# Mutations in an antibody Fv directed at phosphoribosyl-ATP pyrophosphatase

The target is phosphoribosyl-ATP pyrophosphatase from Listeria monocytogenes serotype 4b: MLNDLYEEIKLRKTQPREGSYTNYLFDKGLDKILKKVGEEATEVVIAAKNNEQELIAEVSDLTYHLLVLLAEQNIPLSKIQAELQNREGKLSTTRDRKEINDL

The starting Fv, numbered sequentially along each chain, is: VH: EVQLVQSGAEVKKPGASVKVSCKASGYNIANYITHWVRQAPGQGLEWIGGILLLLDILIYRRKFQGRVTMTADTSTSTVYMELSSLRSEDTAVYYCARANSKRLDYWGQGTLVTVSS VL: DVQVTQSPSSLSASVGDRVTITCRSSQSLGNLYVLQRLSWYLHKPGKAPQLLIYEASNRASGVPDRFSGSGSGTDFTLTISSLQPEDFATYYCMQIDGRQPTFGQGTKVEIK

Structure prediction before any mutation:
């Protein structure tokens, strides 16, 4: 799901479409994308205090903009996945001594 | 039930200040942005600014920067807007509104501020 | 900054008419995956504004079925399928970009 969405976002970069929101973000560049990430993160914090359905909506919007940020910076989504998998491997080798629940 | 109740009408002279209150019930004002919006006679709705206590966010429209101050008192569940150096064009009905996921779902009844000599 | 522009500025209509009001954003507000945070408000003199439509097409609680919203990207429409006496009012579209609301200039719907 997220991999397919990320590939679609990258396609917007190489195959632009007139009127596309994603192309608008790429055209405005990094600073606009960063602004959207910060704004959506704020909405996640607000929604988490108030309403589950709005939290799902705002997390979804934030996720989309994070993928746009990765695409803007030419960072493959697989590198994020690899980083988290690396941490899981380290955590797995230390789980005998410390539970992840202790975080 | 969510409700916003504003302070009463004010008559002010040019150069004075006005402070309008907005008392909320049915929710925690710290967790929602409260926006202030006004409507001058014969004009449309105009955003003034917003306050969010949860993250210490204060945002004023550039037009009002330097003349507007927004504050809140969680113990009384009340948000305030103070507008200084009043001019005749500041005559308007002033509304507070709660933002919920980028929409203004509950509004106060409005406070008429009249600036006249 | 994102601006929204309404059309028409005013219109005259009779009870029972279908009324269409448009709102155009200076920038795209979203796509299939990003919610389009365009909302519509009804405002009568002496009353607080009332939320009618949010996220372009969702009716707010208690809003009658005759109100509907549509559109995507930069072009949005509020439709009143059969105008009622209580619907004579001024209508505003609004968007929020970066925590800053921007209202259209309003559309006054008057009795013919």
């Amino acid at each position: 799901m997220l991999n397919d969405l990320y590939e679609e976002i990258k396609l917007r970069k190489t195959q632009p479409r007139e009127g596309s929101y994603t192309n608008y973000l790429f055209d405005k560049g990094l600073d606009k994308i960063l602004k959207k990430v910060g704004e959506e993160a704020t909405e996640v914090v607000i929604a988490a205090k108030n309403n589950e359905q709005e939290l799902i909506a705002e997390v979804s919007d934030l996720t989309y903009h994070l993928l746009v940020l990765l695409a803007e910076q030419n960072i493959p989504l697989s590198k994020i996945q690899a980083e988290l998998q690396n941490r899981e491997g380290k955590l797995s080798t230390t789980r005998d001594r410390k539970e992840i629940n202790d975080l | 039930e969510v409700q916003l109740v504003q302070s009463g009408a004010e008559v002010k002279k040019p150069g004075a200040s006005v402070k309008v209150s907005c008392k909320a019930s049915g929710y925690n004002i710290a967790n929602y942005i409260t926006h202030w919006v006004r409507q001058a006679p014969g004009q449309g709705l105009e955003w003034i600014g917003g306050i969010l206590l949860l993250l210490d966010i204060l945002i004023y429209r550039r037009k009002f920067q330097g003349r507007v101050t927004m504050t809140a008192d969680t113990s009384t569940s009340t948000v305030y807007m103070e507008l200084s150096s009043l001019r005749s064009e500041d005559t308007a009905v002033y509304y507070c509104a709660r933002a919920n996921s980028k929409r203004l779902d509950y509004w106060g009844q409005g406070t008429l501020v009249t600036v006249s000599s | 900054d994102v601006q929204v522009t309404q059309s028409p500025s005013s219109l005259s209509a009779s009870v029972g008419d279908r009324v269409t009001i448009t709102c155009r954003s200076s920038q795209s507000l979203g796509n299939l995956y990003v919610l389009q945070r365009l909302s519509w408000y009804l405002h009568k003199p002496g009353k607080a504004p009332q939320l009618l439509i949010y996220e372009a097409s969702n009716r707010a609680s208690g809003v009658p079925d005759r109100f509907s919203g549509s559109g995507s990207g930069t072009d949005f429409t509020l439709t009143i399928s059969s105008l009622q006496p209580e619907d004579f009012a001024t209508y505003y579209c609004m968007q929020i970009d970066g925590r800053q609301p921007t209202f259209g200039q309003g559309t006054k719907v008057e009795i013919k």

All structures and binding effects described here come from computation rather than measurement.

The first step is heavy-chain N100H, and the predicted verdict is an equivalent binder. The asparagine, in CDR-H3, only grazes target E54, whereas histidine lies against it and forms a hydrogen bond. Heavy-chain S101 and R103 lose their own bonds to E54, however, so the mutation appears to trade one contact for others. The starting design remains the incumbent.

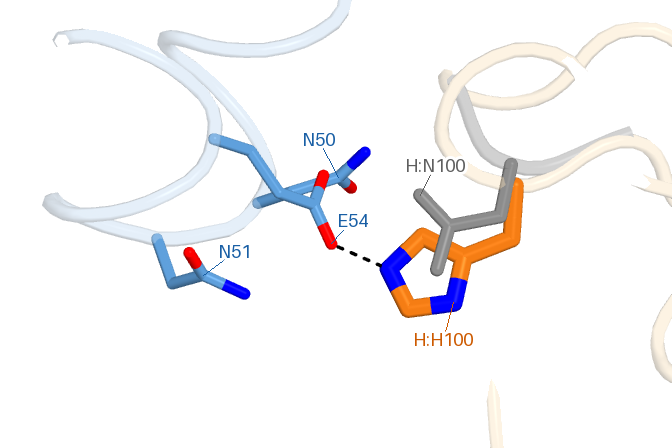
Heavy-chain N100H, with the old side chain in gray, the new one in orange, and target N50, N51 and E54 in blue. These views use one predicted model apiece and draw its polar contacts as dashes; the description keeps to bonds found in a majority of the models.

Relative to the incumbent, light-chain N31G is predicted to disfavor complex formation. This CDR-L1 asparagine rests on target Y21 and hydrogen-bonds to T22 and Y64. Glycine, with no side chain, holds none of these contacts. Light-chain S28 finds new hydrogen bonds to the target backbone, but they apparently do not compensate.

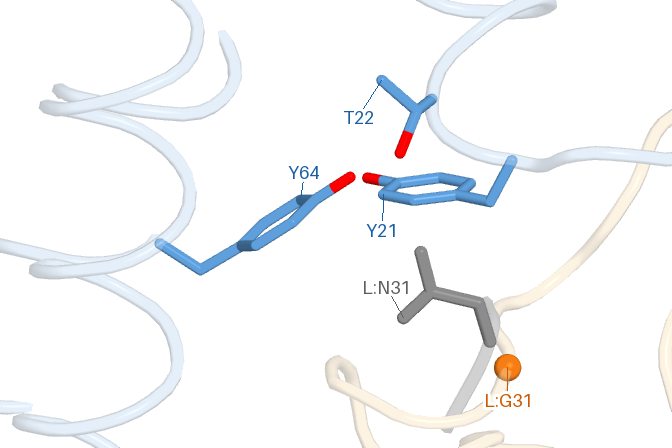
Light-chain N31G beside target Y21, T22 and Y64.

For heavy-chain Y32H with heavy-chain L58T, the predicted outcome is essentially unchanged affinity. In CDR-H1, the tyrosine packs against and hydrogen-bonds to target N50, which histidine hardly reaches. Position 58, in CDR-H2, has no stable target contact with either side chain. The tyrosine's hold thus seems dispensable, and the pair is not retained.

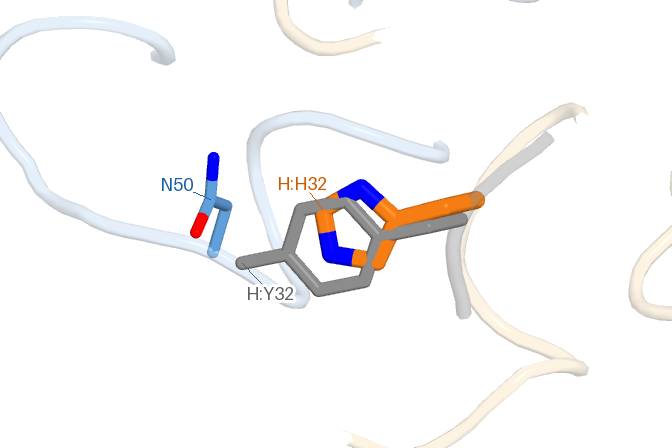
Heavy-chain Y32H beside target N50.

The binder with heavy-chain K102Y is expected to outbind the incumbent slightly, and replaces it. The CDR-H3 lysine forms a salt bridge with target E40 but sits near the like charge of target K36. Tyrosine hydrogen-bonds to E40 and preserves the packing against target E43, so the small gain may reflect relief of repulsion in this setting.

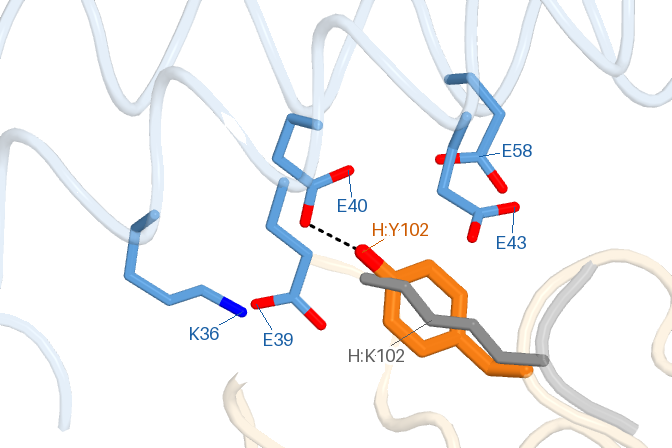
Heavy-chain K102Y among target K36, E39, E40, E43 and E58.

The next step combines heavy-chain I57M with the heavy-chain reversion Y102K, and the computed verdict is an impaired binder. Methionine, in CDR-H2, settles against target T42, which isoleucine only brushes, while lysine forms salt bridges with target E40 and E58. Elsewhere, heavy-chain L55 leaves T42, and heavy-chain N31 and S101 each lose a hydrogen bond. These losses may outweigh the gains, though neither mutation can be singled out.

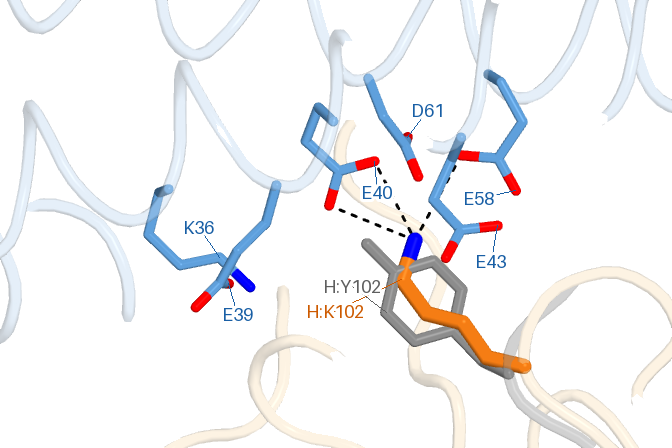
Heavy-chain Y102K among target K36, E39, E40, E43, E58 and D61.

Together, heavy-chain S101Y and light-chain V34H are predicted to disfavor complex formation strongly. In the incumbent, the serine hydrogen-bonds to target E54 and E58, and the valine nestles among target Y21, Y64 and H65. Larger rings could crowd either site, but the variant cannot be placed reliably on the target, so there are no new contacts to explain the result.

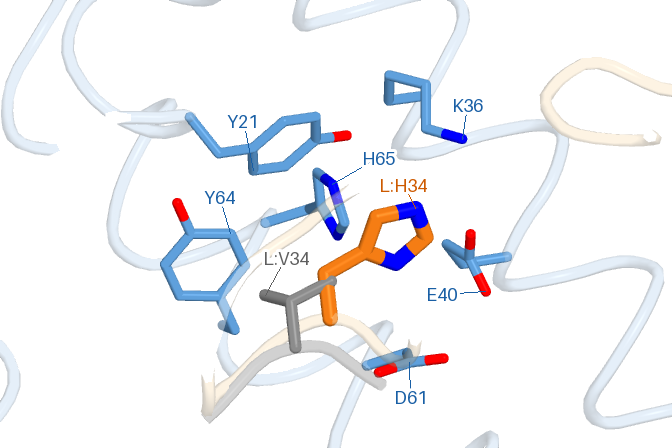
Light-chain V34H with target Y21, K36, E40, D61, Y64 and H65.

For light-chain G30W, the predicted outcome is a loss of affinity. The CDR-L1 glycine scarcely meets target Y21, whereas tryptophan covers target R17, G19 and S20 and forms a backbone hydrogen bond with Y21. The added contact does not explain a loss. Possibly the loop needs glycine's flexibility, or the binder shifts: light-chain S28 leaves Y21, and some heavy-chain hydrogen bonds are exchanged for others.

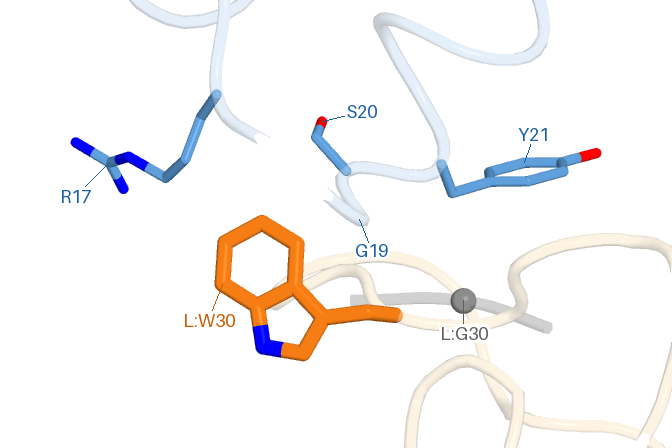
Light-chain G30W beside target R17, G19, S20 and Y21.

The binder with light-chain N31G and R37P is expected to underperform the incumbent. Glycine gives up the hydrogen bonds to target T22 and Y64, and proline removes the arginine's salt bridges to target E58 and D61. Since N31G is unfavorable alone in the starting design, the proline's share of the cost is uncertain.

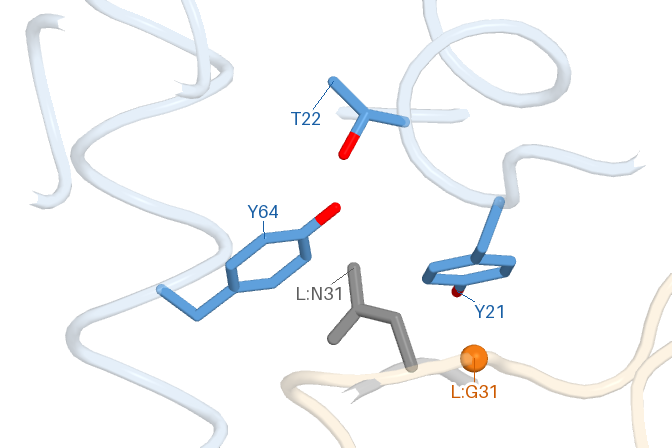
Light-chain N31G with target Y21, T22 and Y64.

For light-chain L35R, the modelled verdict is a slightly improved binder, which becomes the incumbent. This CDR-L1 leucine engages target D61 only through its backbone. Arginine packs against target A57 and forms salt bridges with E54, E58 and D61. A long, positively charged side chain plausibly suits these carboxylates, which line one face of a helix on successive turns.

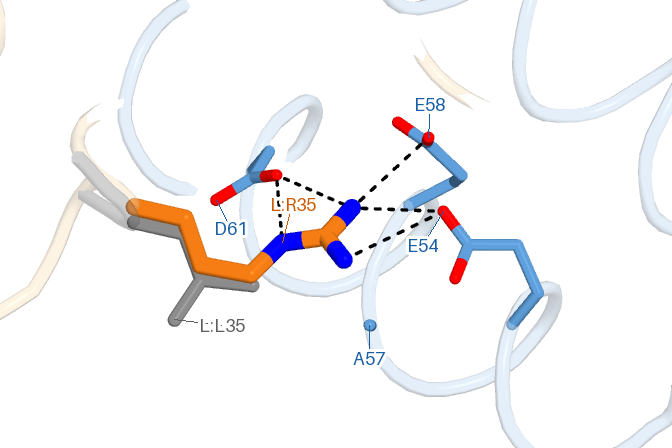
Light-chain L35R beside target E54, A57, E58 and D61.

Relative to this incumbent, heavy-chain Y32H is predicted to leave complex formation largely unaffected. Both rings lie against target N50, and here histidine adds a hydrogen bond. Either side chain seems adequate for this neutral polar partner, and the tyrosine stays.

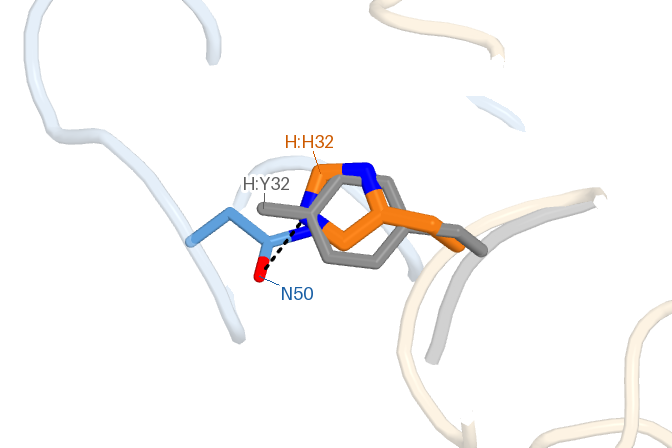
Heavy-chain Y32H next to target N50.

For light-chain D97A, the computed outcome is a loss of affinity. The CDR-L3 aspartate forms a salt bridge with target K32 despite lying near the like charge of target E39. Alanine offers only a backbone hydrogen bond to target K36, and neighboring light-chain G98 loses its bond to E39. The aspartate's contacts appear to be worth more than its repulsion costs.

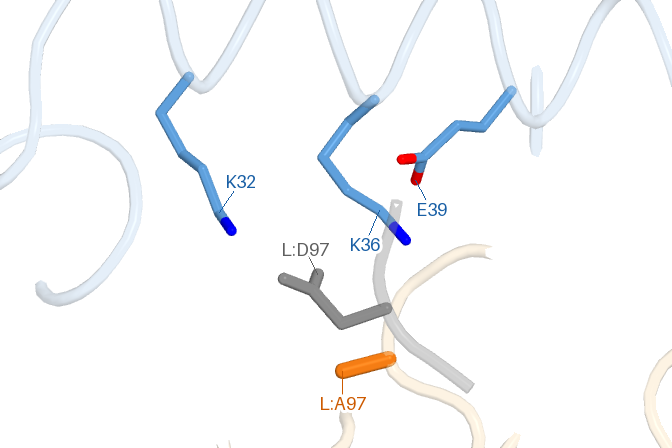
Light-chain D97A among target K32, K36 and E39.

The binder with light-chain R37G and D97S is predicted to underperform the incumbent. Glycine abandons salt bridges to target E40, E58 and D61. Serine, like alanine, exchanges the bridge to target K32 for a backbone bond to K36. Two charged anchors disappear together, so the cost cannot be divided between them.

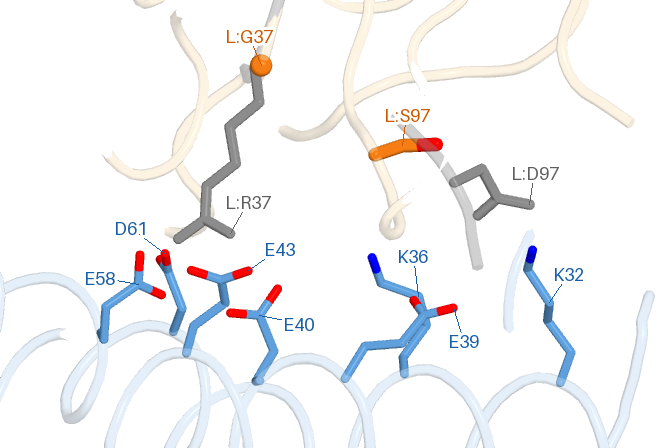
Light-chain R37G and D97S among target K32, K36, E39, E40, E43, E58 and D61.

The following step pairs light-chain R37G with light-chain R99F, and the predicted verdict is an equivalent binder. The salt bridges from position 37 vanish again. In CDR-L3, phenylalanine replaces hydrogen bonds to target G38 and T42 with broader packing across E39, T42 and E43. That packing may offset the loss, or light-chain R35 may make R37 partly redundant. The incumbent stands.

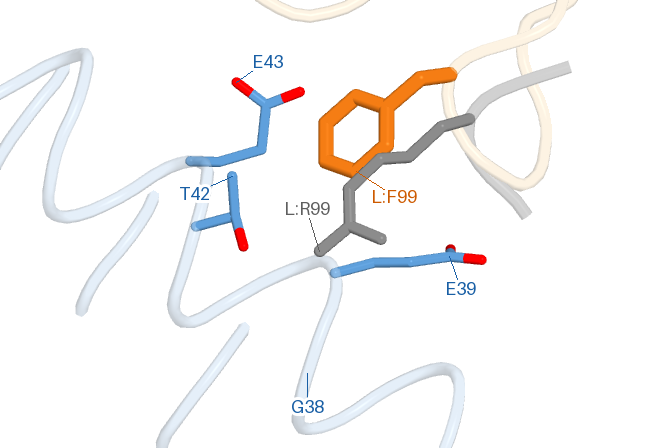
Light-chain R99F beside target G38, E39, T42 and E43.

Heavy-chain Y102K with light-chain L29M is predicted to favor complex formation, and both mutations are carried forward. Where tyrosine now only packs against target E43, lysine also forms salt bridges with E39 and E40, although target K36 remains close. Light-chain R37 gains a bridge to target E54. Position 29, in CDR-L1, merely grazes target Y21 with either residue. The contacts point toward the lysine, whose value may depend on surroundings that now include light-chain R35, but this step does not isolate it.

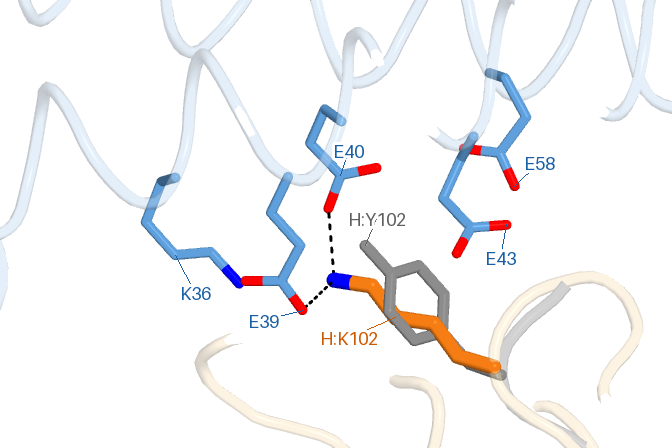
Heavy-chain Y102K among target K36, E39, E40, E43 and E58.

For heavy-chain I57M with light-chain R99H, the predicted outcome is a slight gain of affinity, and the pair joins the incumbent. Position 57 stays at the fringe of target T42. Histidine gives up the arginine's hydrogen bonds to target G38 and T42, instead lying against E39 and T42 and bonding to E39 through its backbone. A compact ring may fit this helical surface well, although the gain belongs to the pair.

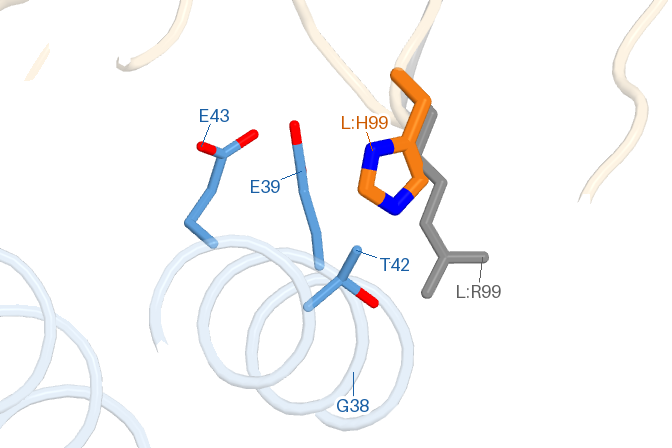
Light-chain R99H beside target G38, E39, T42 and E43.

The binder with heavy-chain Y32H and light-chain M29L is expected to match the incumbent, and is not adopted. Histidine keeps the packing against target N50 without the hydrogen bond, and leucine, like methionine, only skims target Y21. Because Y32H is about neutral alone, this suggests that methionine contributes little to the earlier gain.

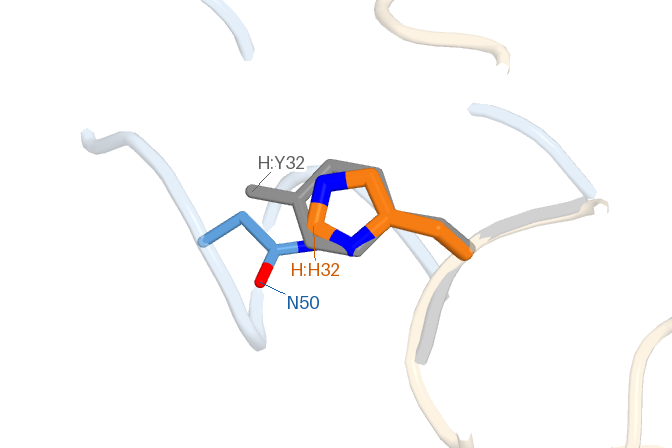
Heavy-chain Y32H with target N50.

The best design overall carries heavy-chain I57M and light-chain L29M, L35R and R99H. It has a confidently modelled interface and is predicted to bind far better than the start. Its sequence is: VH: EVQLVQSGAEVKKPGASVKVSCKASGYNIANYITHWVRQAPGQGLEWIGGILLLLDMLIYRRKFQGRVTMTADTSTSTVYMELSSLRSEDTAVYYCARANSKRLDYWGQGTLVTVSS VL: DVQVTQSPSSLSASVGDRVTITCRSSQSMGNLYVRQRLSWYLHKPGKAPQLLIYEASNRASGVPDRFSGSGSGTDFTLTISSLQPEDFATYYCMQIDGHQPTFGQGTKVEIK

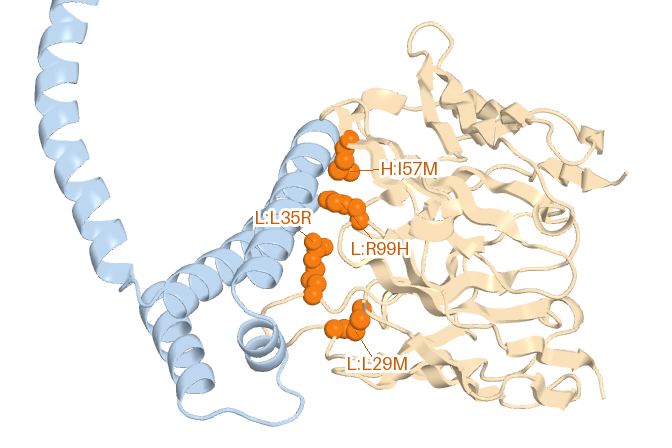
The final complex, with the target in pale blue, the binder in pale orange, and side chains that differ from the start as orange spheres.

Against this target, the predictions favor charge matched locally to a mostly acidic helical surface. Arginines at light-chain 35 and 37 serve target E54, E58 and D61, with the clearer evidence for 35, while aspartate at light-chain 97 pairs with target K32. Heavy-chain 102 faces mixed charges, and the preference for lysine or tyrosine there seems to depend on context.

Around these charges, the predictions favor keeping the hydrogen-bonding light-chain N31 and heavy-chain S101, along with the compact light-chain V34 among the target's aromatic rings. Heavy-chain I33, L52, L54 and L55 supply hydrophobic packing over target T42, V45 and I46, though no step varies them. Heavy-chain 32 accepts tyrosine or histidine, and light-chain 99 accommodates a ring. The changes to avoid are stripping the side chain from light-chain N31, neutralizing light-chain D97, placing tryptophan at light-chain 30, and enlarging heavy-chain 101 and light-chain 34 together.